# Sequence changes in a minibinder against an archaeal AsnC/Lrp ligand-binding domain

The target is the ligand-binding domain of an archaeal transcription regulator of the AsnC/Lrp family. The site poses a mixed chemical problem. Its centre is greasy, with F5, L7, L41, L72 and V74 on strands and V34, V37 and Y38 on a neighbouring loop. Around that centre lie charged and polar groups, among them E30, K43, K53 and K61, while strand residues such as V69, S71 and I73 offer backbone that another strand can pair with. A binder must cover the greasy area without stranding charges or leaving the backbone unpaired.

The starting design is an 83-residue minibinder. Two helices lie over the greasy centre, and a later strand, with its flanking loops, runs beside the target's strand from T67 to T75. Structures and outcomes alike were computed, not measured, so every verdict below is a prediction, and whether any of these designs binds is unknown.

Target sequence: MPLAFLLLNVKPGKEEDVLKALAEIKEVKEAHRVYGVYDTLVKVQADTMENLKSILNNRVKRIENITSVVSLIVTSG

Starting design, the first parent sequence: SNARAFEAIKLLAKVLKKIVSNPNVFRQIIAAALRAAKEKLARMAAGEENLEGYYEDIDPEISEEGEVPPEDEEDLNEFLAQQ

Backbone model:
Amino acid sequence: MPLAFLLLNVKPGKEEDVLKALAEIKEVKEAHRVYGVYDTLVKVQADTMENLKSILNNRVKRIENITSVVSLIVTSG
Amino acid sequence: SNARAFEAIKLLAKVLKKIVSNPNVFRQIIAAALRAAKEKLARMAAGEENLEGYYEDIDPEISEEGEVPPEDEEDLNEFLAQQ
Repeated sequence: MPLAFLLLNVKPGKEEDVLKALAEIKEVKEAHRVYGVYDTLVKVQADTMENLKSILNNRVKRIENITSVVSLIVTSG
Repeated sequence: SNARAFEAIKLLAKVLKKIVSNPNVFRQIIAAALRAAKEKLARMAAGEENLEGYYEDIDPEISEEGEVPPEDEEDLNEFLAQQ
């Protein structure tokens, strides 16, 4: 299945709000607080590459209080 | 010195090792995270500490068969040796 990992920064004090929003997205399989220059690590998995990219761009990246995103889409080929 | 960047991603690397099964993918993610951390720390040191409202959207390419960029290998190997 298409797979991506995300490294997030979140506005200070809003980390739990972002985790709650991520938990509402079924394609988000894991979300971890990792404390550091990035504070959240997310694993996303979807049925197709098109669905994966849509989840990233139209769901995750639209969550309020995310200040930066590094998207690491894993390809095979 | 890379010490600040290494410390800044230490917990991320520990968690990522538990959830990424492909060692080649793991190395590429850590290399990308380390490069991004060094760039972010450099901007902070240059007086860009107020980044509120700044949205950074970086999409490095990772593949199961890919290689770590040669310019990142030395720092990556140094980081991993300290873990």

## Y55F

The first variant carried Y55F, in the binder loop ahead of the strand, and was predicted to be neutral. The parent sequence was kept. Y55 had rested against target V69; F55 kept that contact and also met S68. The change removes a hydroxyl but leaves the aromatic ring, and the ring probably supplied most of what this position offered.

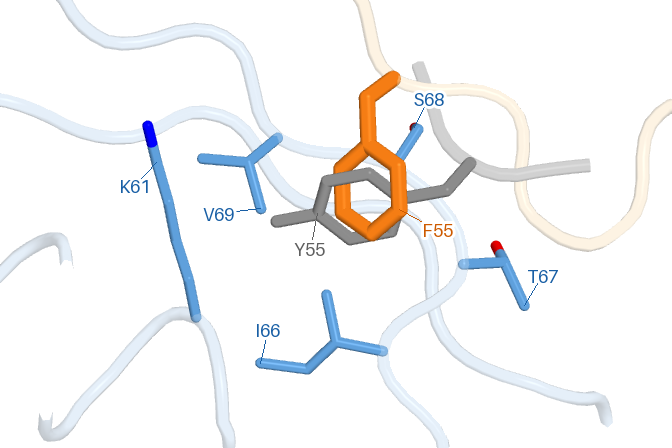
Close-up of Y55F, with the old side chain in gray, the new one in orange and target residues, including S68 and V69, in blue. In every panel, a dashed line is a polar contact in that particular model; only those that persist from model to model count as bonds in the text.

## Y55F with E65D

Y55F was next combined with E65D, a change in the loop after the binder's strand. The pair was predicted to be neutral, and neither change was carried forward. F55 touched target K61, I66 and V69. E65 had used its side chain to hydrogen-bond the backbone of G77 at the target's end; the shorter D65 lay against G77 without that bond. Both residues carry a negative charge, so the swap was mainly one of length, and this loop appears to tolerate it.

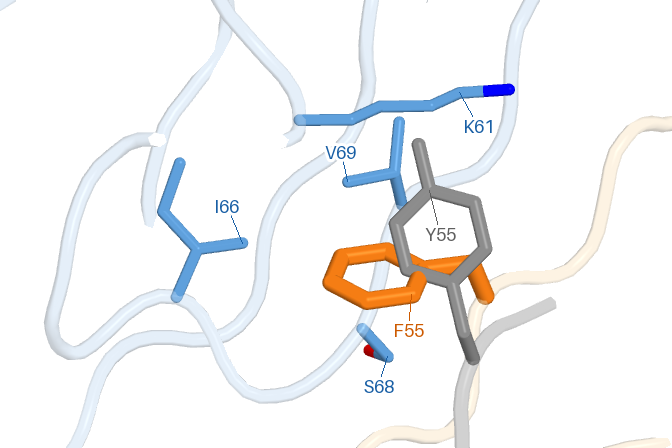
Close-up of Y55F, with the old binder laid onto the new pose and target residues K61, I66, S68 and V69 drawn.

## K40I with I58V

This variant joined K40I, on the second helix, to I58V, on the strand. It scored level with the parent sequence, which stayed in place. K40 had hydrogen-bonded target N9 and S68 and lain along V37; I40 kept only the V37 contact. I58 had grazed S71, and V58 had no lasting contact. The loss of two hydrogen bonds without a predicted penalty suggests that they contributed little, although a second change was present.

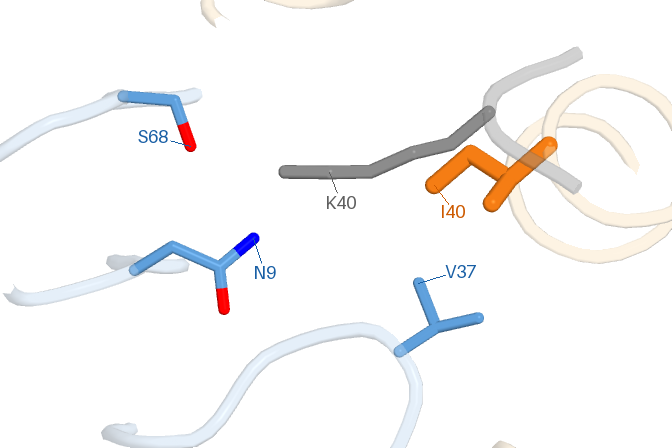
Close-up of K40I, with target residues N9, V37 and S68 drawn.

## I62L

I62L, near the end of the binder's strand, was predicted to be deleterious, and the parent sequence stood. The contacts do not show why. L62 still covered target L72 and V74, kept its backbone pairing with T75 and added backbone pairing with I73. Leucine and isoleucine are equally greasy and similar in size, so the result points to a sensitivity to side-chain shape that a contact list does not capture.

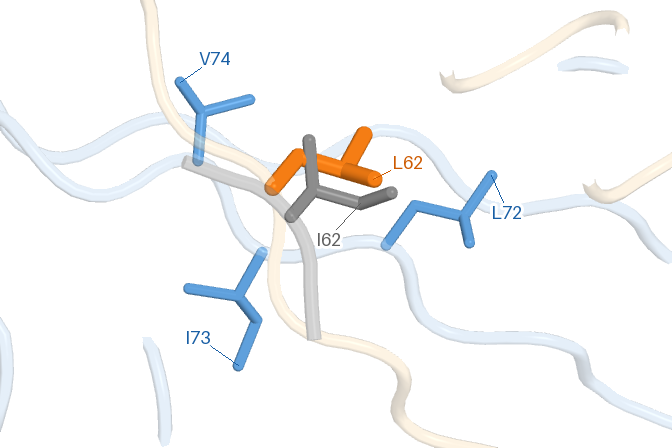
Close-up of I62L, with target residues L72, I73 and V74 drawn.

## A36S

A36S placed a small polar residue on the second helix, and the outcome was predicted to be neutral. The change was not kept. A36 had sat against target Y38; S36 held that contact and added a hydrogen bond to the same tyrosine. Serine is only slightly larger than alanine, so the helix could remain close. The added bond brought no predicted gain.

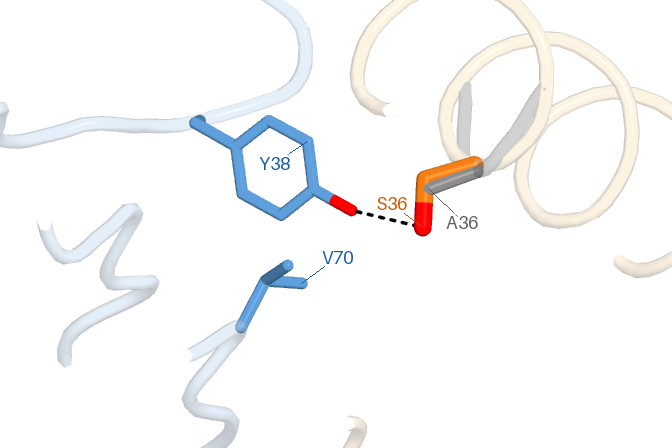
Close-up of A36S, with target residues Y38 and V70 drawn.

## A36V with I62H

A36V, on the second helix, was combined with I62H, on the strand. The variant was predicted to destabilize the complex severely, and the parent sequence was retained. V36 kept its contact with target Y38 and gained one with V70. H62, by contrast, lost everything I62 had provided: the greasy contacts with L72 and V74 and the backbone pairing with T75. The neighbouring E64 and E65 also lost their bonds to T75 and G77. Polar histidine is a poor substitute for isoleucine on a greasy surface, which may explain the detachment, but the two changes were made together and their effects cannot be separated.

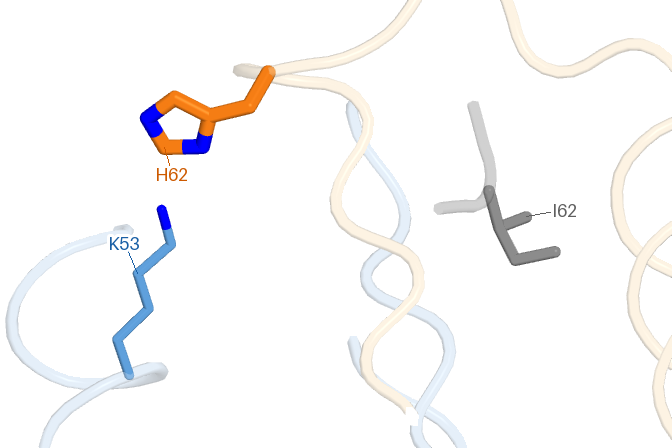
Close-up of I62H, with the old binder laid onto the new pose and target residue K53 drawn.

## A36D with K40E

Two positions on the second helix changed together here, A36D and K40E. By the score the variant was neither superior nor inferior, and the parent sequence remained. D36 formed a hydrogen bond to target Y38, where A36 had made only a greasy contact. E40 stayed near V37 but lost the hydrogen bonds that K40 had made to N9 and S68. Even a reversal of charge at position 40 was tolerated in this pairing, perhaps because this edge of the helix is not tightly enclosed.

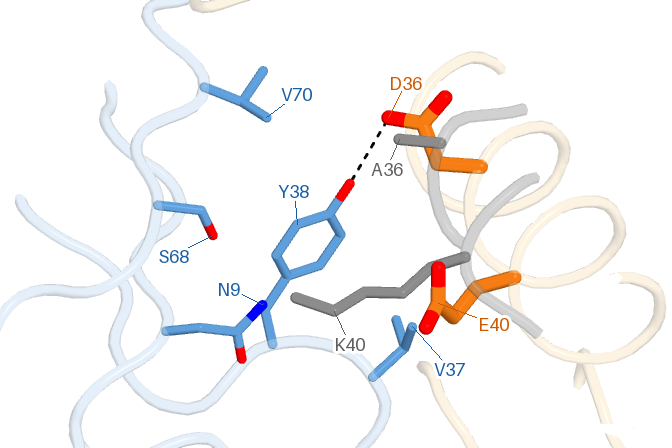
Close-up of A36D and K40E, with target residues N9, V37, Y38, S68 and V70 drawn.

## A37G

A37G, also on the second helix, was predicted to be neutral and was not adopted. A37 had rested on target V37; G37, with no side chain beyond hydrogen, only brushed V37 and Y38. The adjacent A36 lost its contact with Y38, while L12 on the first helix gained one with L41. Alanine's single methyl group is small, so its removal probably cost little.

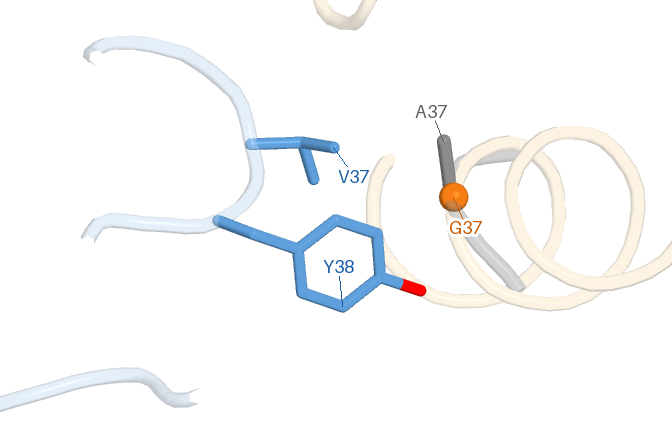
Close-up of A37G, with target residues V37 and Y38 drawn.

## D59V

D59V exchanged a charged residue for a greasy one in the middle of the binder's strand. It was predicted to be beneficial, and this variant became the new parent sequence. The contacts give no direct reason. D59 had only grazed target S71, and V59 had no lasting contact at all. Elsewhere L12 gained L41, while I29, A36 and A37 lost contacts with L72, Y38 and V37. One cautious inference is that D59 carried a charge with no partner on the target, so little was lost with it.

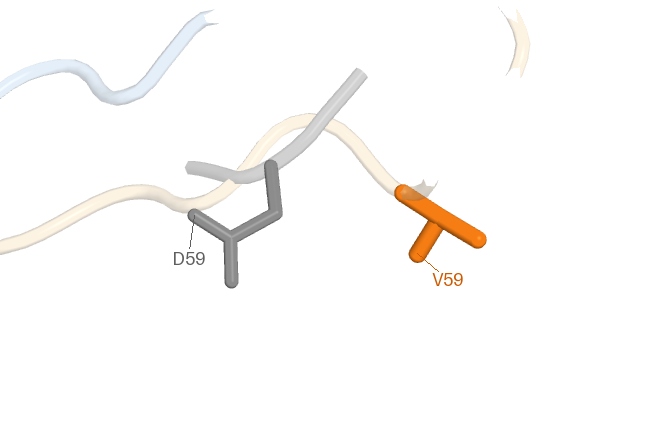
Close-up of D59V, with the old binder laid onto the new pose and no target residue near enough to be drawn.

## P60T

P60T, one residue further along the strand, was tried on the D59V parent. It was predicted to be neutral, so P60 stayed. P60 had touched target T75. T60 instead paired through its backbone with S71 and I73 and lay against L72. Proline is less able than threonine to join in backbone hydrogen bonding, which fits the new pairing. Against that, L12 lost L41, and K40 lost its hydrogen bond to N9 and its contact with Y38.

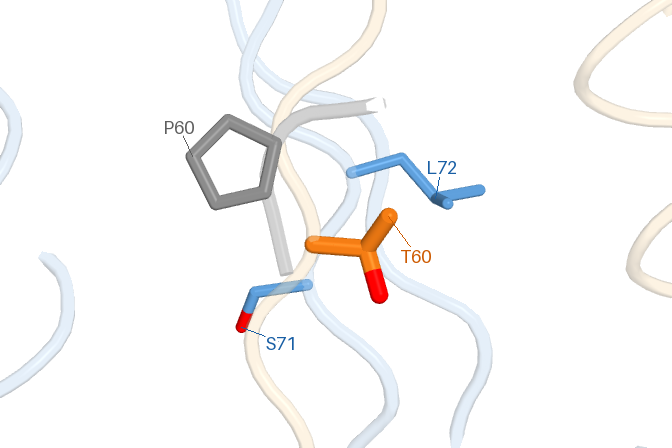
Close-up of P60T, with the old binder laid onto the new pose and target residues S71 and L72 drawn.

## Y54S

Y54S, in the loop leading into the strand, gave a variant inferior by the score, and the parent sequence was left unchanged. Y54 had paired through its backbone with target T67; S54 merely skimmed T67 and S68. Contacts gained by I29, A36 and P60 did not offset this in the prediction. Serine is much smaller than tyrosine and lacks its ring, so it probably held the loop less firmly.

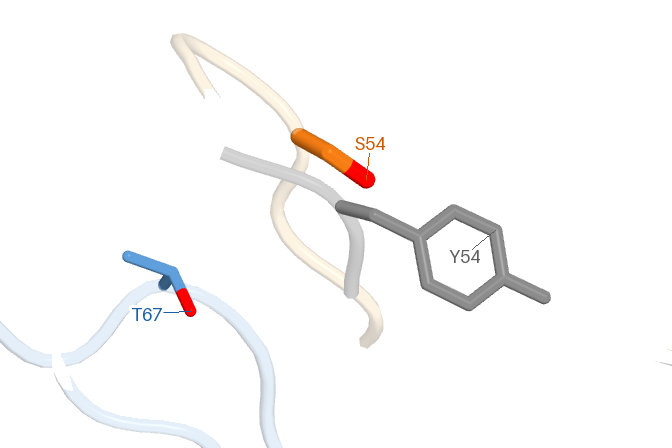
Close-up of Y54S, with the old binder laid onto the new pose and target residue T67 drawn.

## D57E

D57E, near the start of the strand, kept the negative charge but lengthened the side chain. It was predicted to be neutral and was not carried forward. D57 had formed a salt bridge with target K61 and a hydrogen bond to S71. With E57 these gave way to backbone pairing with V69. One kind of hold seems to have replaced another, which would fit the level score.

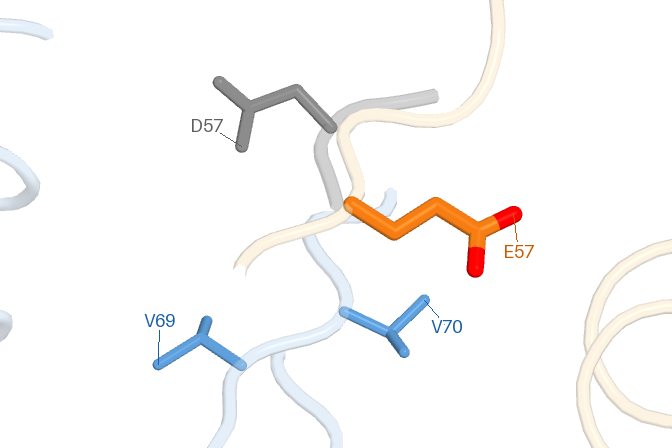
Close-up of D57E, with the old binder laid onto the new pose and target residues V69 and V70 drawn.

## A8F

A8F put a large aromatic residue on the first helix, facing the target's loop. The prediction was neutral, and A8 was retained. A8 had touched V37 and paired with its backbone. F8 spread over V34, G36, V37 and Y38, but the backbone pairing was no longer seen and L11 lost V34. The wider greasy contact was probably offset by these losses.

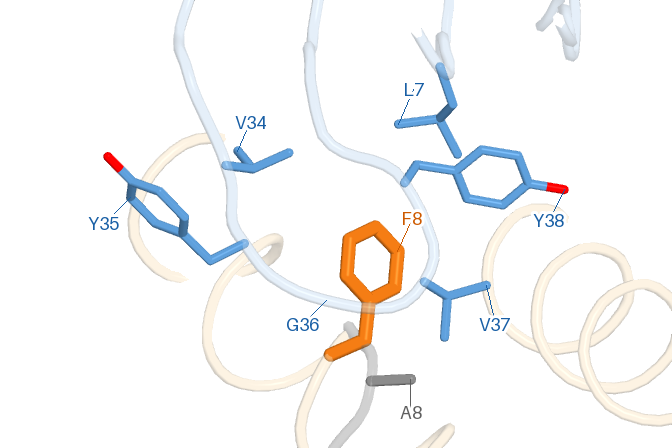
Close-up of A8F, with target residues L7, V34, Y35, G36, V37 and Y38 drawn.

## I19E

I19E introduced a negative charge near the end of the first helix. It was predicted to stabilize the complex, and the variant became the parent sequence, now carrying D59V and I19E. I19 had lain against target F5 and E30. E19 still touched F5 and formed a salt bridge with K43, though it also sat near the like-charged E30. The pose shifted: L11 moved onto H32 and L41, L12 reached F5, and A8 lost V37. Attraction between opposite charges at K43 is the likeliest reason for the gain.

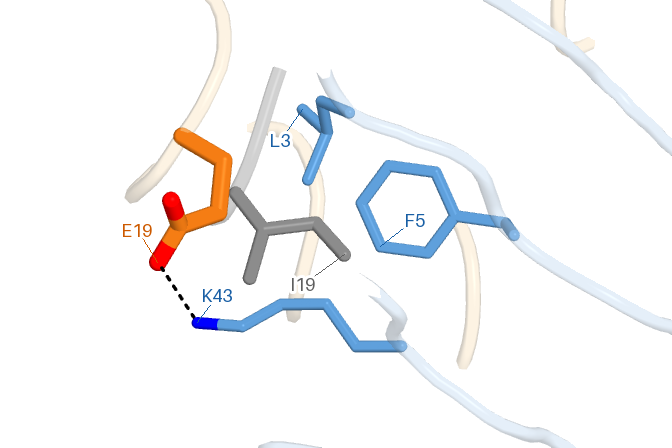
Close-up of I19E, with the old binder laid onto the new pose and target residues L3, F5 and K43 drawn.

## A32Y

A32Y, on the second helix, replaced a very small side chain with a large aromatic one. The score hardly moved, making the change neutral by prediction, and A32 remained. Both residues made only marginal contact with target L72. The added bulk evidently found no new partner, which would account for the lack of effect.

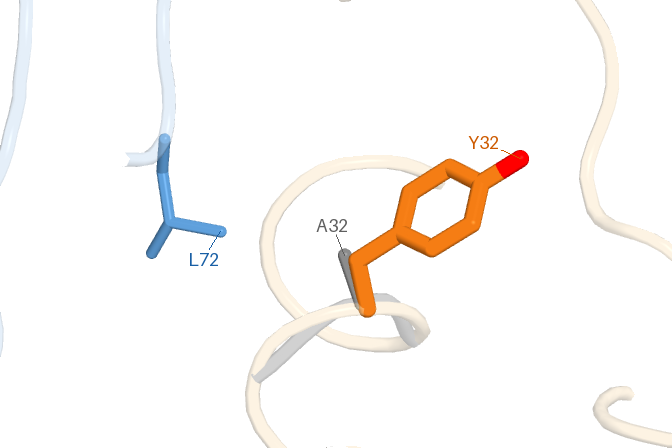
Close-up of A32Y, with target residue L72 drawn.

## E19D

E19D shortened the acidic side chain at position 19 and was predicted to be neutral, so E19 was kept. D19 preserved the salt bridge with target K43 and remained near E30, but no longer touched F5. Nearby, K18 gained a salt bridge with E30. The negative charge survived the change, and that may be what matters most here.

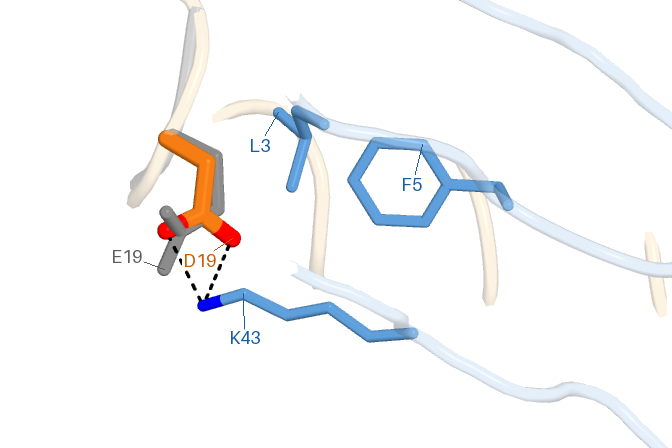
Close-up of E19D, with target residues L3, F5 and K43 drawn.

## A8L

A8L revisited the first-helix position facing the loop. It was predicted to be deleterious, and A8 stayed. L8 kept the contacts of A8 with target V34 and Y38 and added L7, while K18 gained a salt bridge with E30. The only loss seen was I29's contact with L72. These contacts do not explain the result, and size alone cannot either, since the larger phenylalanine had been neutral in an earlier parent.

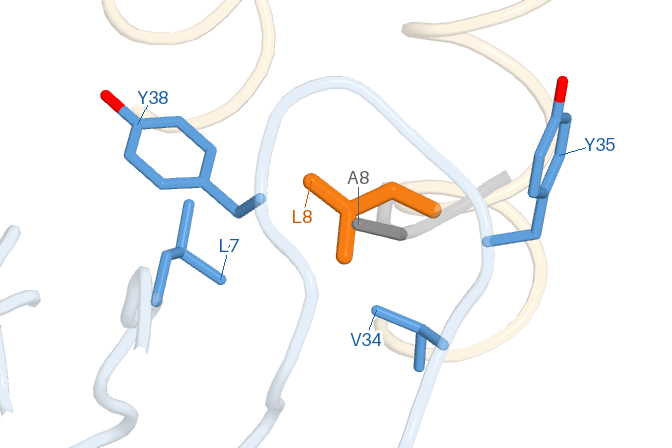
Close-up of A8L, with target residues L7, V34, Y35 and Y38 drawn.

## L16A with P60T

L16A trimmed a greasy side chain on the first helix, and P60T returned on the strand. Together they were superior by the score, and both entered the parent sequence. A16 still touched target F5 despite its smaller size. P60 had made no lasting contact, whereas T60 paired through its backbone with S71 and I73. E19 added a hydrogen bond to Q45, and I29 moved from L72 to F5. Y54 and Y55 lost contacts with V69 and T67. P60T alone had been neutral in an earlier parent and L16A was never tested alone, so the gain belongs to the pair.

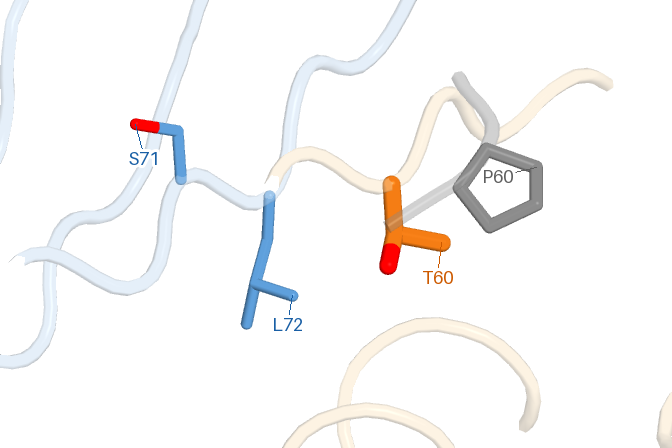
Close-up of P60T, with target residues S71 and L72 drawn.

## A37V

A37V enlarged a small greasy residue on the second helix. It was predicted to be neutral, and A37 was kept. V37 of the binder held the contact with target Y38 and added one with the target's own V37. Around it, E19 exchanged F5 for L3, and A5 lost its backbone pairing with V37. The extra bulk seems to have brought gains and losses that roughly cancelled.

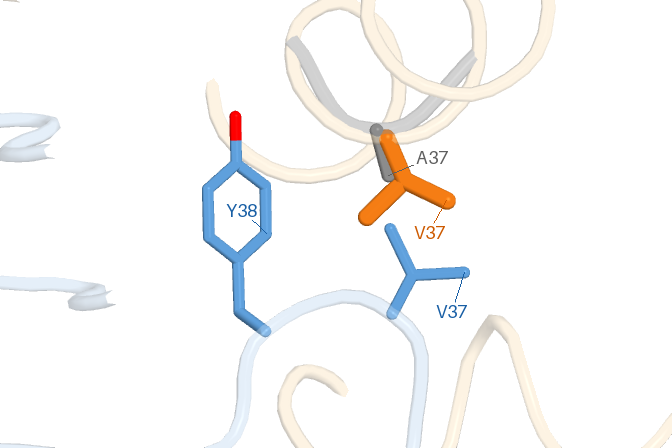
Close-up of A37V, with target residues V37 and Y38 drawn.

## The final design

The best design overall carries D59V, I19E, L16A and P60T, and is predicted to be far superior to the starting design.

Final design: SNARAFEAIKLLAKVAKKEVSNPNVFRQIIAAALRAAKEKLARMAAGEENLEGYYEDIVTEISEEGEVPPEDEEDLNEFLAQQ

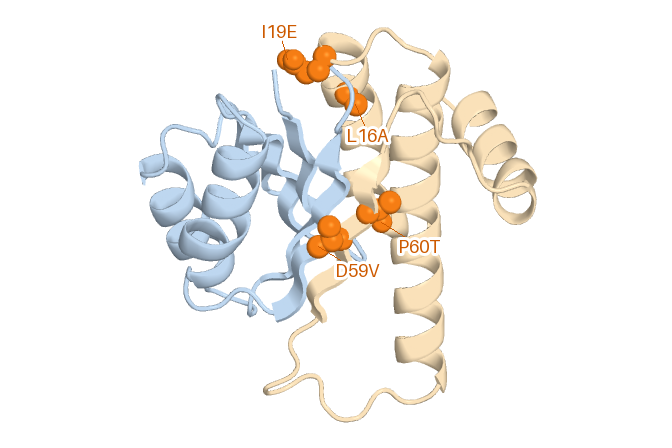
The whole final complex, with the target in pale blue, the binder in pale orange and the side chains that differ from the start as orange spheres.

## What this target wants from a binder

The predictions favor a strand that pairs with the target's exposed backbone. In the final model, binder residues 56, 58, 60 and 62 pair with the target between T67 and T75. Position 62 should stay isoleucine: leucine was predicted to be worse, and histidine, tested only alongside A36V, accompanied a severe loss. Valine is favored over aspartate at 59. Threonine at 60 allows backbone pairing, but its benefit appeared only together with L16A. Tyrosine is preferred to serine at 54, while the ring at 55 works with or without its hydroxyl.

On the first helix, the predictions favor an acidic side chain at 19, within reach of K43; glutamate and aspartate scored alike. Greasy residues at 11 and 12 cover H32, L41 and F5 in the final model, and alanine at 16 is enough to touch F5, at least alongside P60T. Alanine is the safe choice at 8, where leucine was predicted to be harmful and phenylalanine gave no gain. An acidic residue at 57 suits the area near K61, with aspartate making the salt bridge.

The second helix is more forgiving. Positions 36, 37 and 40 accepted several substitutions without predicted benefit, although some were tested only in pairs. What the predictions advise against is polarity at 62, loss of the tyrosine at 54, and the assumption that more contacts, or more bulk, must mean a better design.